A phenylalanine set among the acidic residues of the C-terminal tail is the landmark of this site on the target, a DUF2505 domain-containing protein. All structures and outcomes here were computed, not measured in an experiment.

Target: MKFRHVLTYAAPLDEVYAMLADPEFREFVAQDQLVDAHSVSVSQTGRGMDVAIDLTRSTDGLASFAKSFVGESIKTEQRESWTGTDRASMTLSVPGKPGSMTGTITLTEAAGVTTETIDGDIKVSIPLVGGKLEGVIADLFTTALQVEQEVGTAWLAGEFDAED

Starting minibinder, 67 residues: VRKYRSSLNLTPEERAEEKELRGRDKLEKARETSDPDERRRLLRLTVRFFSAAGNREGARAARRELR

In silico complex, binder last:
Amino acid sequence: MKFRHVLTYAAPLDEVYAMLADPEFREFVAQDQLVDAHSVSVSQTGRGMDVAIDLTRSTDGLASFAKSFVGESIKTEQRESWTGTDRASMTLSVPGKPGSMTGTITLTEAAGVTTETIDGDIKVSIPLVGGKLEGVIADLFTTALQVEQEVGTAWLAGEFDAED
Amino acid sequence: VRKYRSSLNLTPEERAEEKELRGRDKLEKARETSDPDERRRLLRLTVRFFSAAGNREGARAARRELR
């Protein structure tokens, strides 16, 4: 299953990258999704970074067929490998399940606006139901990216740290 | 502490309520810790949760405690 999502920020690329490199930003994006457990790490690697995000969330609210396959909770492991400030390879996996996404994250800037583009391919190797489960993973990740857009917009506007 | 709801079917109002609760929990922990760096981290998180919940007065009060 092909996956594509685009985020836009009214900020320069270097400011968007600095935000993505801030562990506190990644932490709050994880927590604002209202997950049951999270773990975030951001490590500098020369001109880029490695990002690891582990989330555990309840399957409460998923369709009954999805709950039957994943159980009461779902754990996801997101890994990003940035080789510079404008591009990363990424994976999203479900430990112990035959489901993953592989893809890229790209930052591009035009006219003071930075665009973050995620392109990937979701694969669930389960006969008959794999395509439906790919759709569930896509919907969950899209929701996570929508939270990232909302938090990131407020973050770059200084809304969390405004004093007056 | 696991007294939050983490349901995927929360309404916008229910999500705001959950964020408010998480902000209150972080504020309580910030007031209980003796580690200044941990206290500041928890207060920043309190501000973020209260802001995301639409609790502007709670966010302002937590910012004052950061000073």

Each trial mutated the reference, meaning the best binder so far.

Trial 1 made L8V in a binder loop, where leucine lay against target R57, L62 and L140. Predicted binding suffered. Valine touched G61 and L62 but lost R57 and L140, probably for lack of reach.

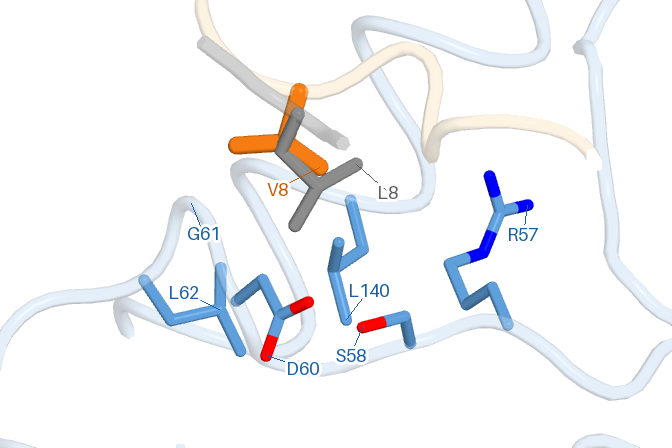
L8V near target R57, L62 and L140, with the old side chain gray, the new one orange and target residues blue. Each close-up shows one of several predicted models, with close polar atoms joined by dashes; the discussion ignores those that don't recur across predictions.

Trial 2 made L45R in helix 2, where leucine rested on target F28 and Q31. Binding-wise, the variant was predicted to be impaired. Arginine added salt bridges to target E24 and E27, but binder R48 lost its bridge to E24, and binder K19 its bridge to D32. The long cation may have displaced existing pairings.

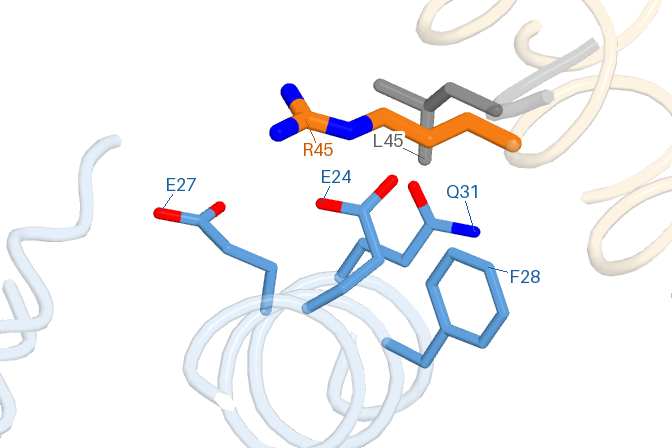
L45R beside target E24, E27, F28 and Q31.

Trial 3 made N9S, replacing a loop asparagine hydrogen-bonded to the backbone of target G61. Affinity was estimated to be close to that of the reference, and the mutation was not kept. Serine only grazed G61, suggesting that bond was worth little.

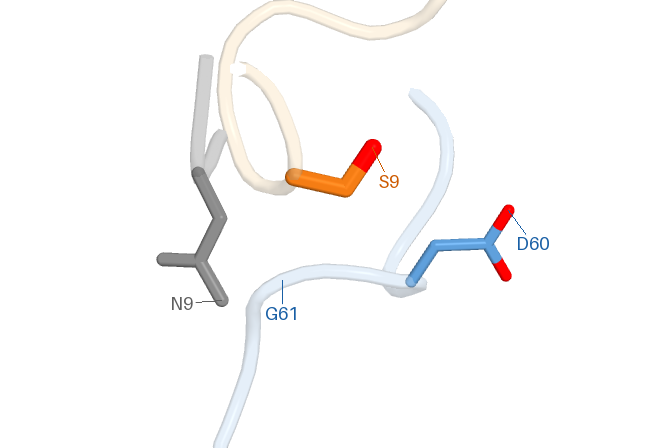
N9S beside target D60 and G61.

Trial 4 combined L10Y+L45F+R63K+R67M. Binder L10 had brushed target L34, L45 had touched F28 and Q31, R63 had bonded to the backbone of E159 and A162, and R67 had paired with E163. Modelled binding suffered. Both new rings found contacts, but K63 and M67 hardly engaged the tail. That looser hold is a plausible cause, though no mutation was isolated.

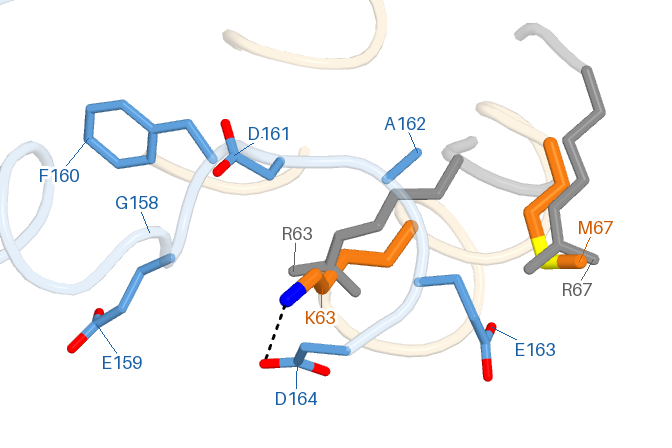
R63K and R67M along target residues G158 to D164.

Trial 5 made F49L in helix 2, where the ring met target F28 and Q31. In predicted binding, the variant was essentially unchanged, and F49 stayed. Leucine retained Q31 while binder R44 picked up F28, perhaps compensating for the missing ring.

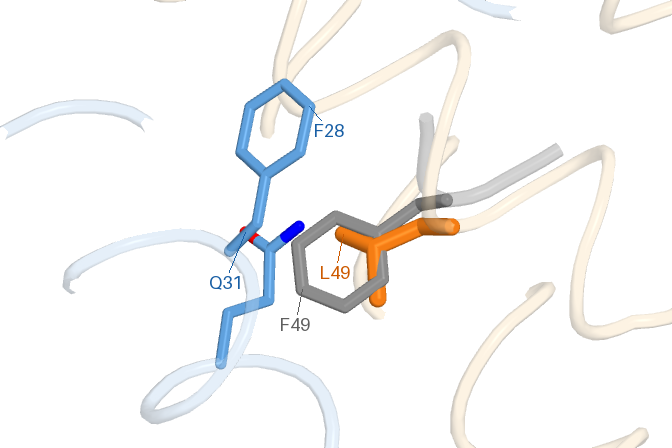
F49L beside target F28 and Q31.

Trial 6 combined L10I+R15G+E18P+R48Y. Binder R15 and E18 had leaned on target L34, which L10 skimmed, while R48 had paired with E24 and touched F28, W155 and F160. Estimated affinity fell below that of the reference. The binder shifted, G15 and P18 left L34, and Y48 hydrogen-bonded to target D32. Glycine and proline may have destabilized helix 1, though their share is unknown.

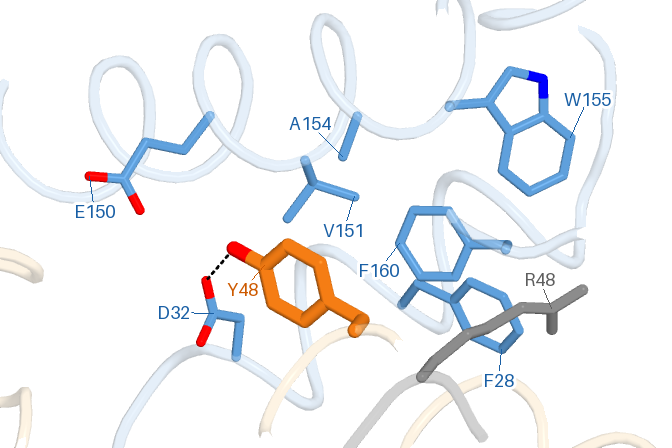
R48Y among target F28, D32, V151, W155 and F160.

Trial 7 made S7G at a loop position with no lasting target contact. Predicted binding improved, and this became the reference. Glycine only brushed target S58 and D60, so its contacts hardly explain the gain. It may allow a backbone shape that serine disfavors.

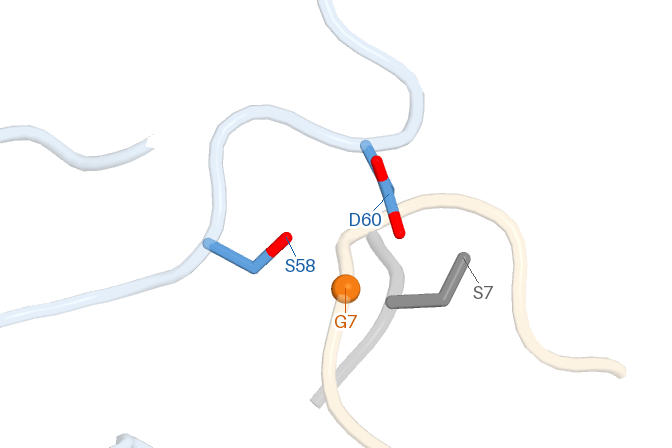
S7G near target S58 and D60.

Trial 8 combined L10Y+R44E+R48N+R60I. Binder R44 had paired with target E24, R48 had lain on F28 and F160, L10 had grazed L34, and R60 had no steady partner. Binding-wise, the variant was predicted to be severely impaired. It could not be placed reliably on the target. Putting glutamate opposite E24 while shortening residue 48 plausibly undermined helix 2's hold.

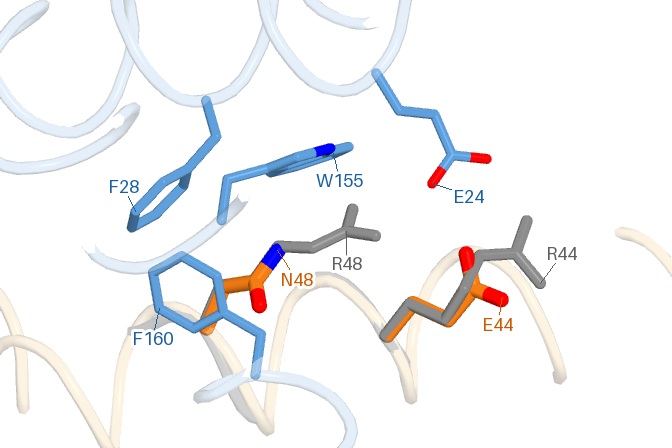
R48N and R44E overlaid on the reference pose, near target E24, F28, W155 and F160.

Trial 9 made K29A in helix 1, where lysine had no steady target contact. Estimated affinity stayed near that of the reference, which was retained. Alanine found no partner either, as expected outside the interface.

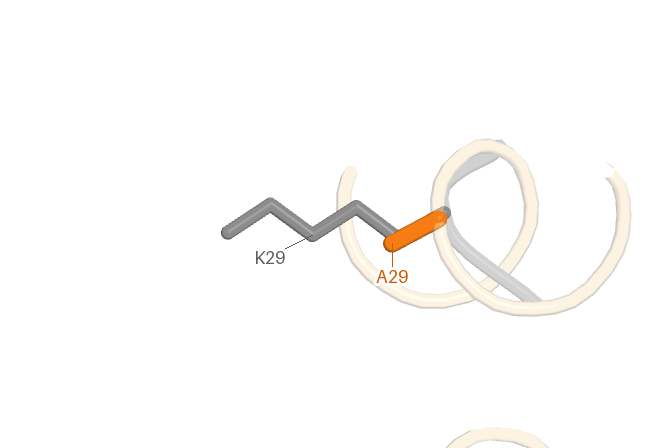
K29A, with no target residue close enough to draw.

Trial 10 combined V1Q+N9S+A52S+N55D. Binder N9 had rested on target G61 and A52 had skimmed D32, while V1 and N55 lacked steady partners. Computed binding improved, and all four were carried forward. S9 now lay against target D60, with a hydrogen bond between their backbones, while the other three gained no contacts. N9S alone had been neutral before S7G, so the gain may depend on that glycine or on the accompanying mutations.

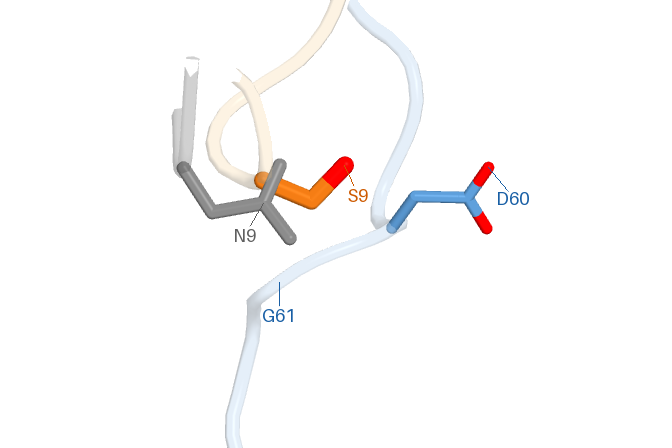
N9S next to target D60 and G61.

Trial 11 made V47Y in helix 2, where valine touched target F160. In modelled binding, the variant was impaired. Tyrosine kept F160 and hydrogen-bonded to target E159, but binder R63 and R64 each lost an interaction with E163. The larger ring may have nudged the tail away from helix 3.

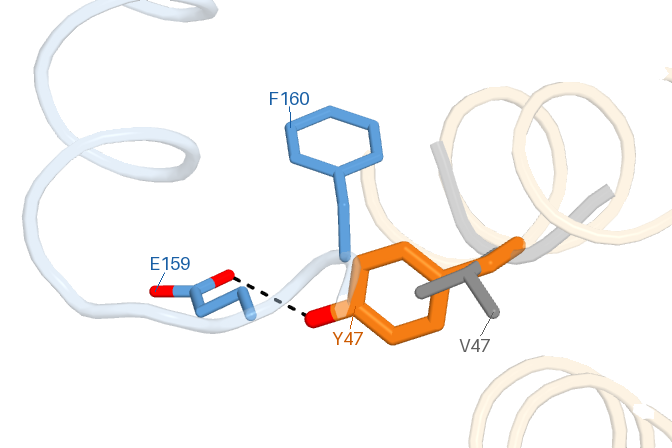
V47Y beside target E159 and F160.

Trial 12 combined R2Y+K26A+R44K+R56K. Binder R44 had engaged target E24 and F28, K26 had grazed Q31, and R2 and R56 had no steady partners. Affinity was estimated to be lower than that of the reference. K44 kept both partners and added F160, yet binder R48 lost its salt bridge to target E150, and R67 its bond to the E163 backbone. Those indirect losses may matter, but cannot be traced to one mutation.

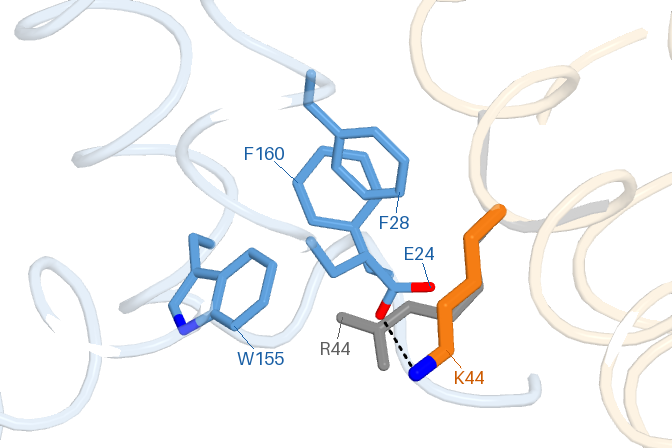
R44K among target E24, F28, W155 and F160.

Trial 13 combined S9T+K19R+L66Y+R67Y. Binder S9 had held target D60, K19 had engaged D32 and L34, and L66 and R67 had met A162 and E163, respectively. Predicted binding suffered badly. R19 and both tyrosines kept those partners, but T9 traded D60 for G61, and binder R63 and R64 lost bonds to E163. Disturbing both loop and tail could explain the drop.

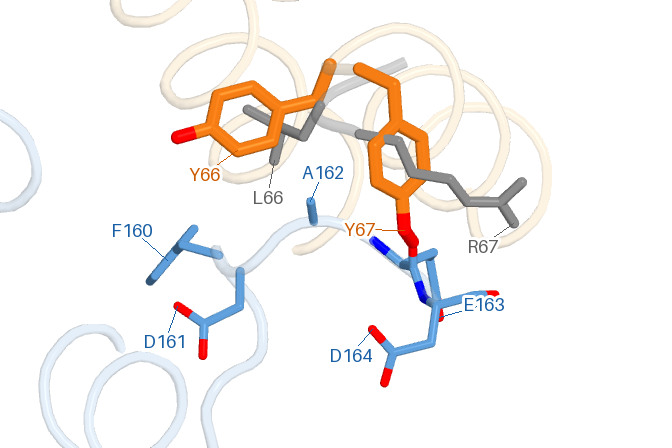
R67Y and L66Y along target residues F160 to D164.

Trial 14 made L45S, removing the leucine on target F28 and Q31. Binding-wise, the variant was computed to be about unchanged, and L45 stayed. Serine gave up F28 but hydrogen-bonded to Q31. Read alongside L45R, this suggests the position accepts a small polar group more readily than a long charged one.

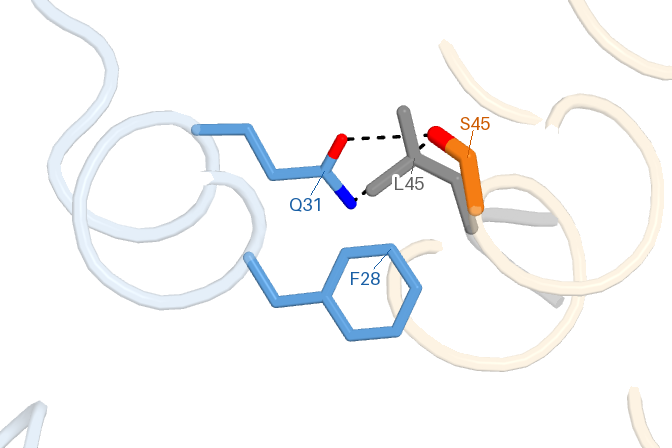
L45S beside target F28 and Q31.

Trial 15 combined K19F+S52A+G58A+R63A. Binder K19 had paired with target D32 and touched L34, R63 had engaged E159, D161 and E163, S52 had brushed D32, and G58 had no steady partner. Estimated affinity was far below that of the reference. No dependable pose emerged, but removing cations from two acidic patches is a likely cause.

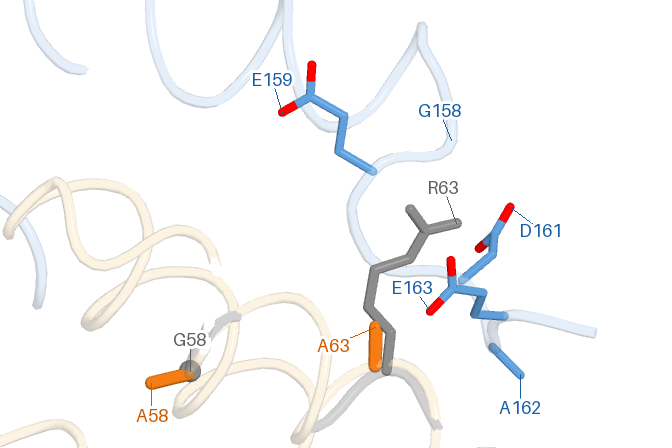
R63A and G58A overlaid on the reference pose, near target E159, D161, A162 and E163.

Trial 16 made R44Y, replacing the arginine that paired with target E24 and lay on F28. Predicted binding suffered heavily. Tyrosine touched target A162 instead, and binder S9, K19 and L45 lost packing against D60, L34 and F28, respectively. Binder R48 took over E24 without rescuing the design, so R44 probably helped position the whole binder.

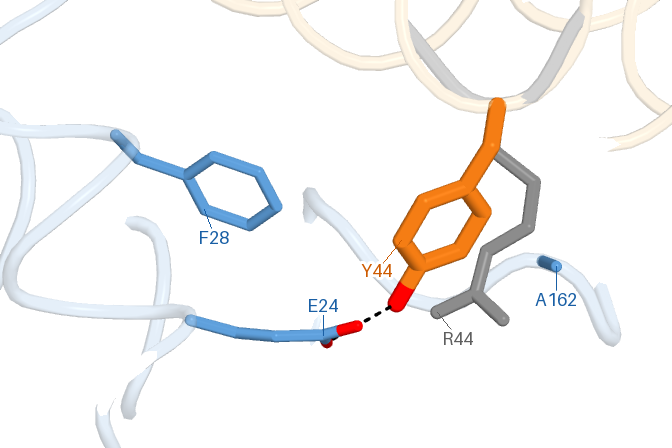
R44Y near target E24, F28 and A162, with the old binder overlaid on the new pose.

The best design came from trial 10 and carried V1Q+S7G+N9S+A52S+N55D. Its interface was modelled with confidence, and it was predicted to bind far better than the start.

Final sequence: QRKYRSGLSLTPEERAEEKELRGRDKLEKARETSDPDERRRLLRLTVRFFSSAGDREGARAARRELR

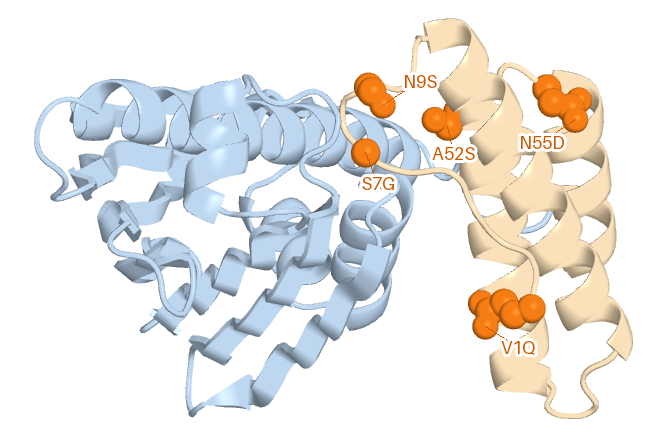
The final complex, with the target pale blue, the binder pale orange and side chains that differ from the start as orange spheres.

Overall, the predictions favored long cationic side chains facing this acidic target. The clearest case was binder R44, on target E24 and F28. Evidence from combined mutations also supported K19 at target D32, R48 reaching D32, E150 and F160, and R63 and R67 along the tail. In the binder loop, they favored a full-length leucine at 8 against target L62 and L140, flanked by small G7 and S9. Binder R15, E18 and R22 covered target L34, and compact V47 suited F160, while positions 45 and 49 tolerated serine and leucine, respectively.

The predictions argued against shortening L8, arginine at 45 and tyrosine at 44 or 47. Less directly, they disfavored helix breakers in helix 1 and removing interface cations. New contacts were of little help when they came at the cost of existing ones.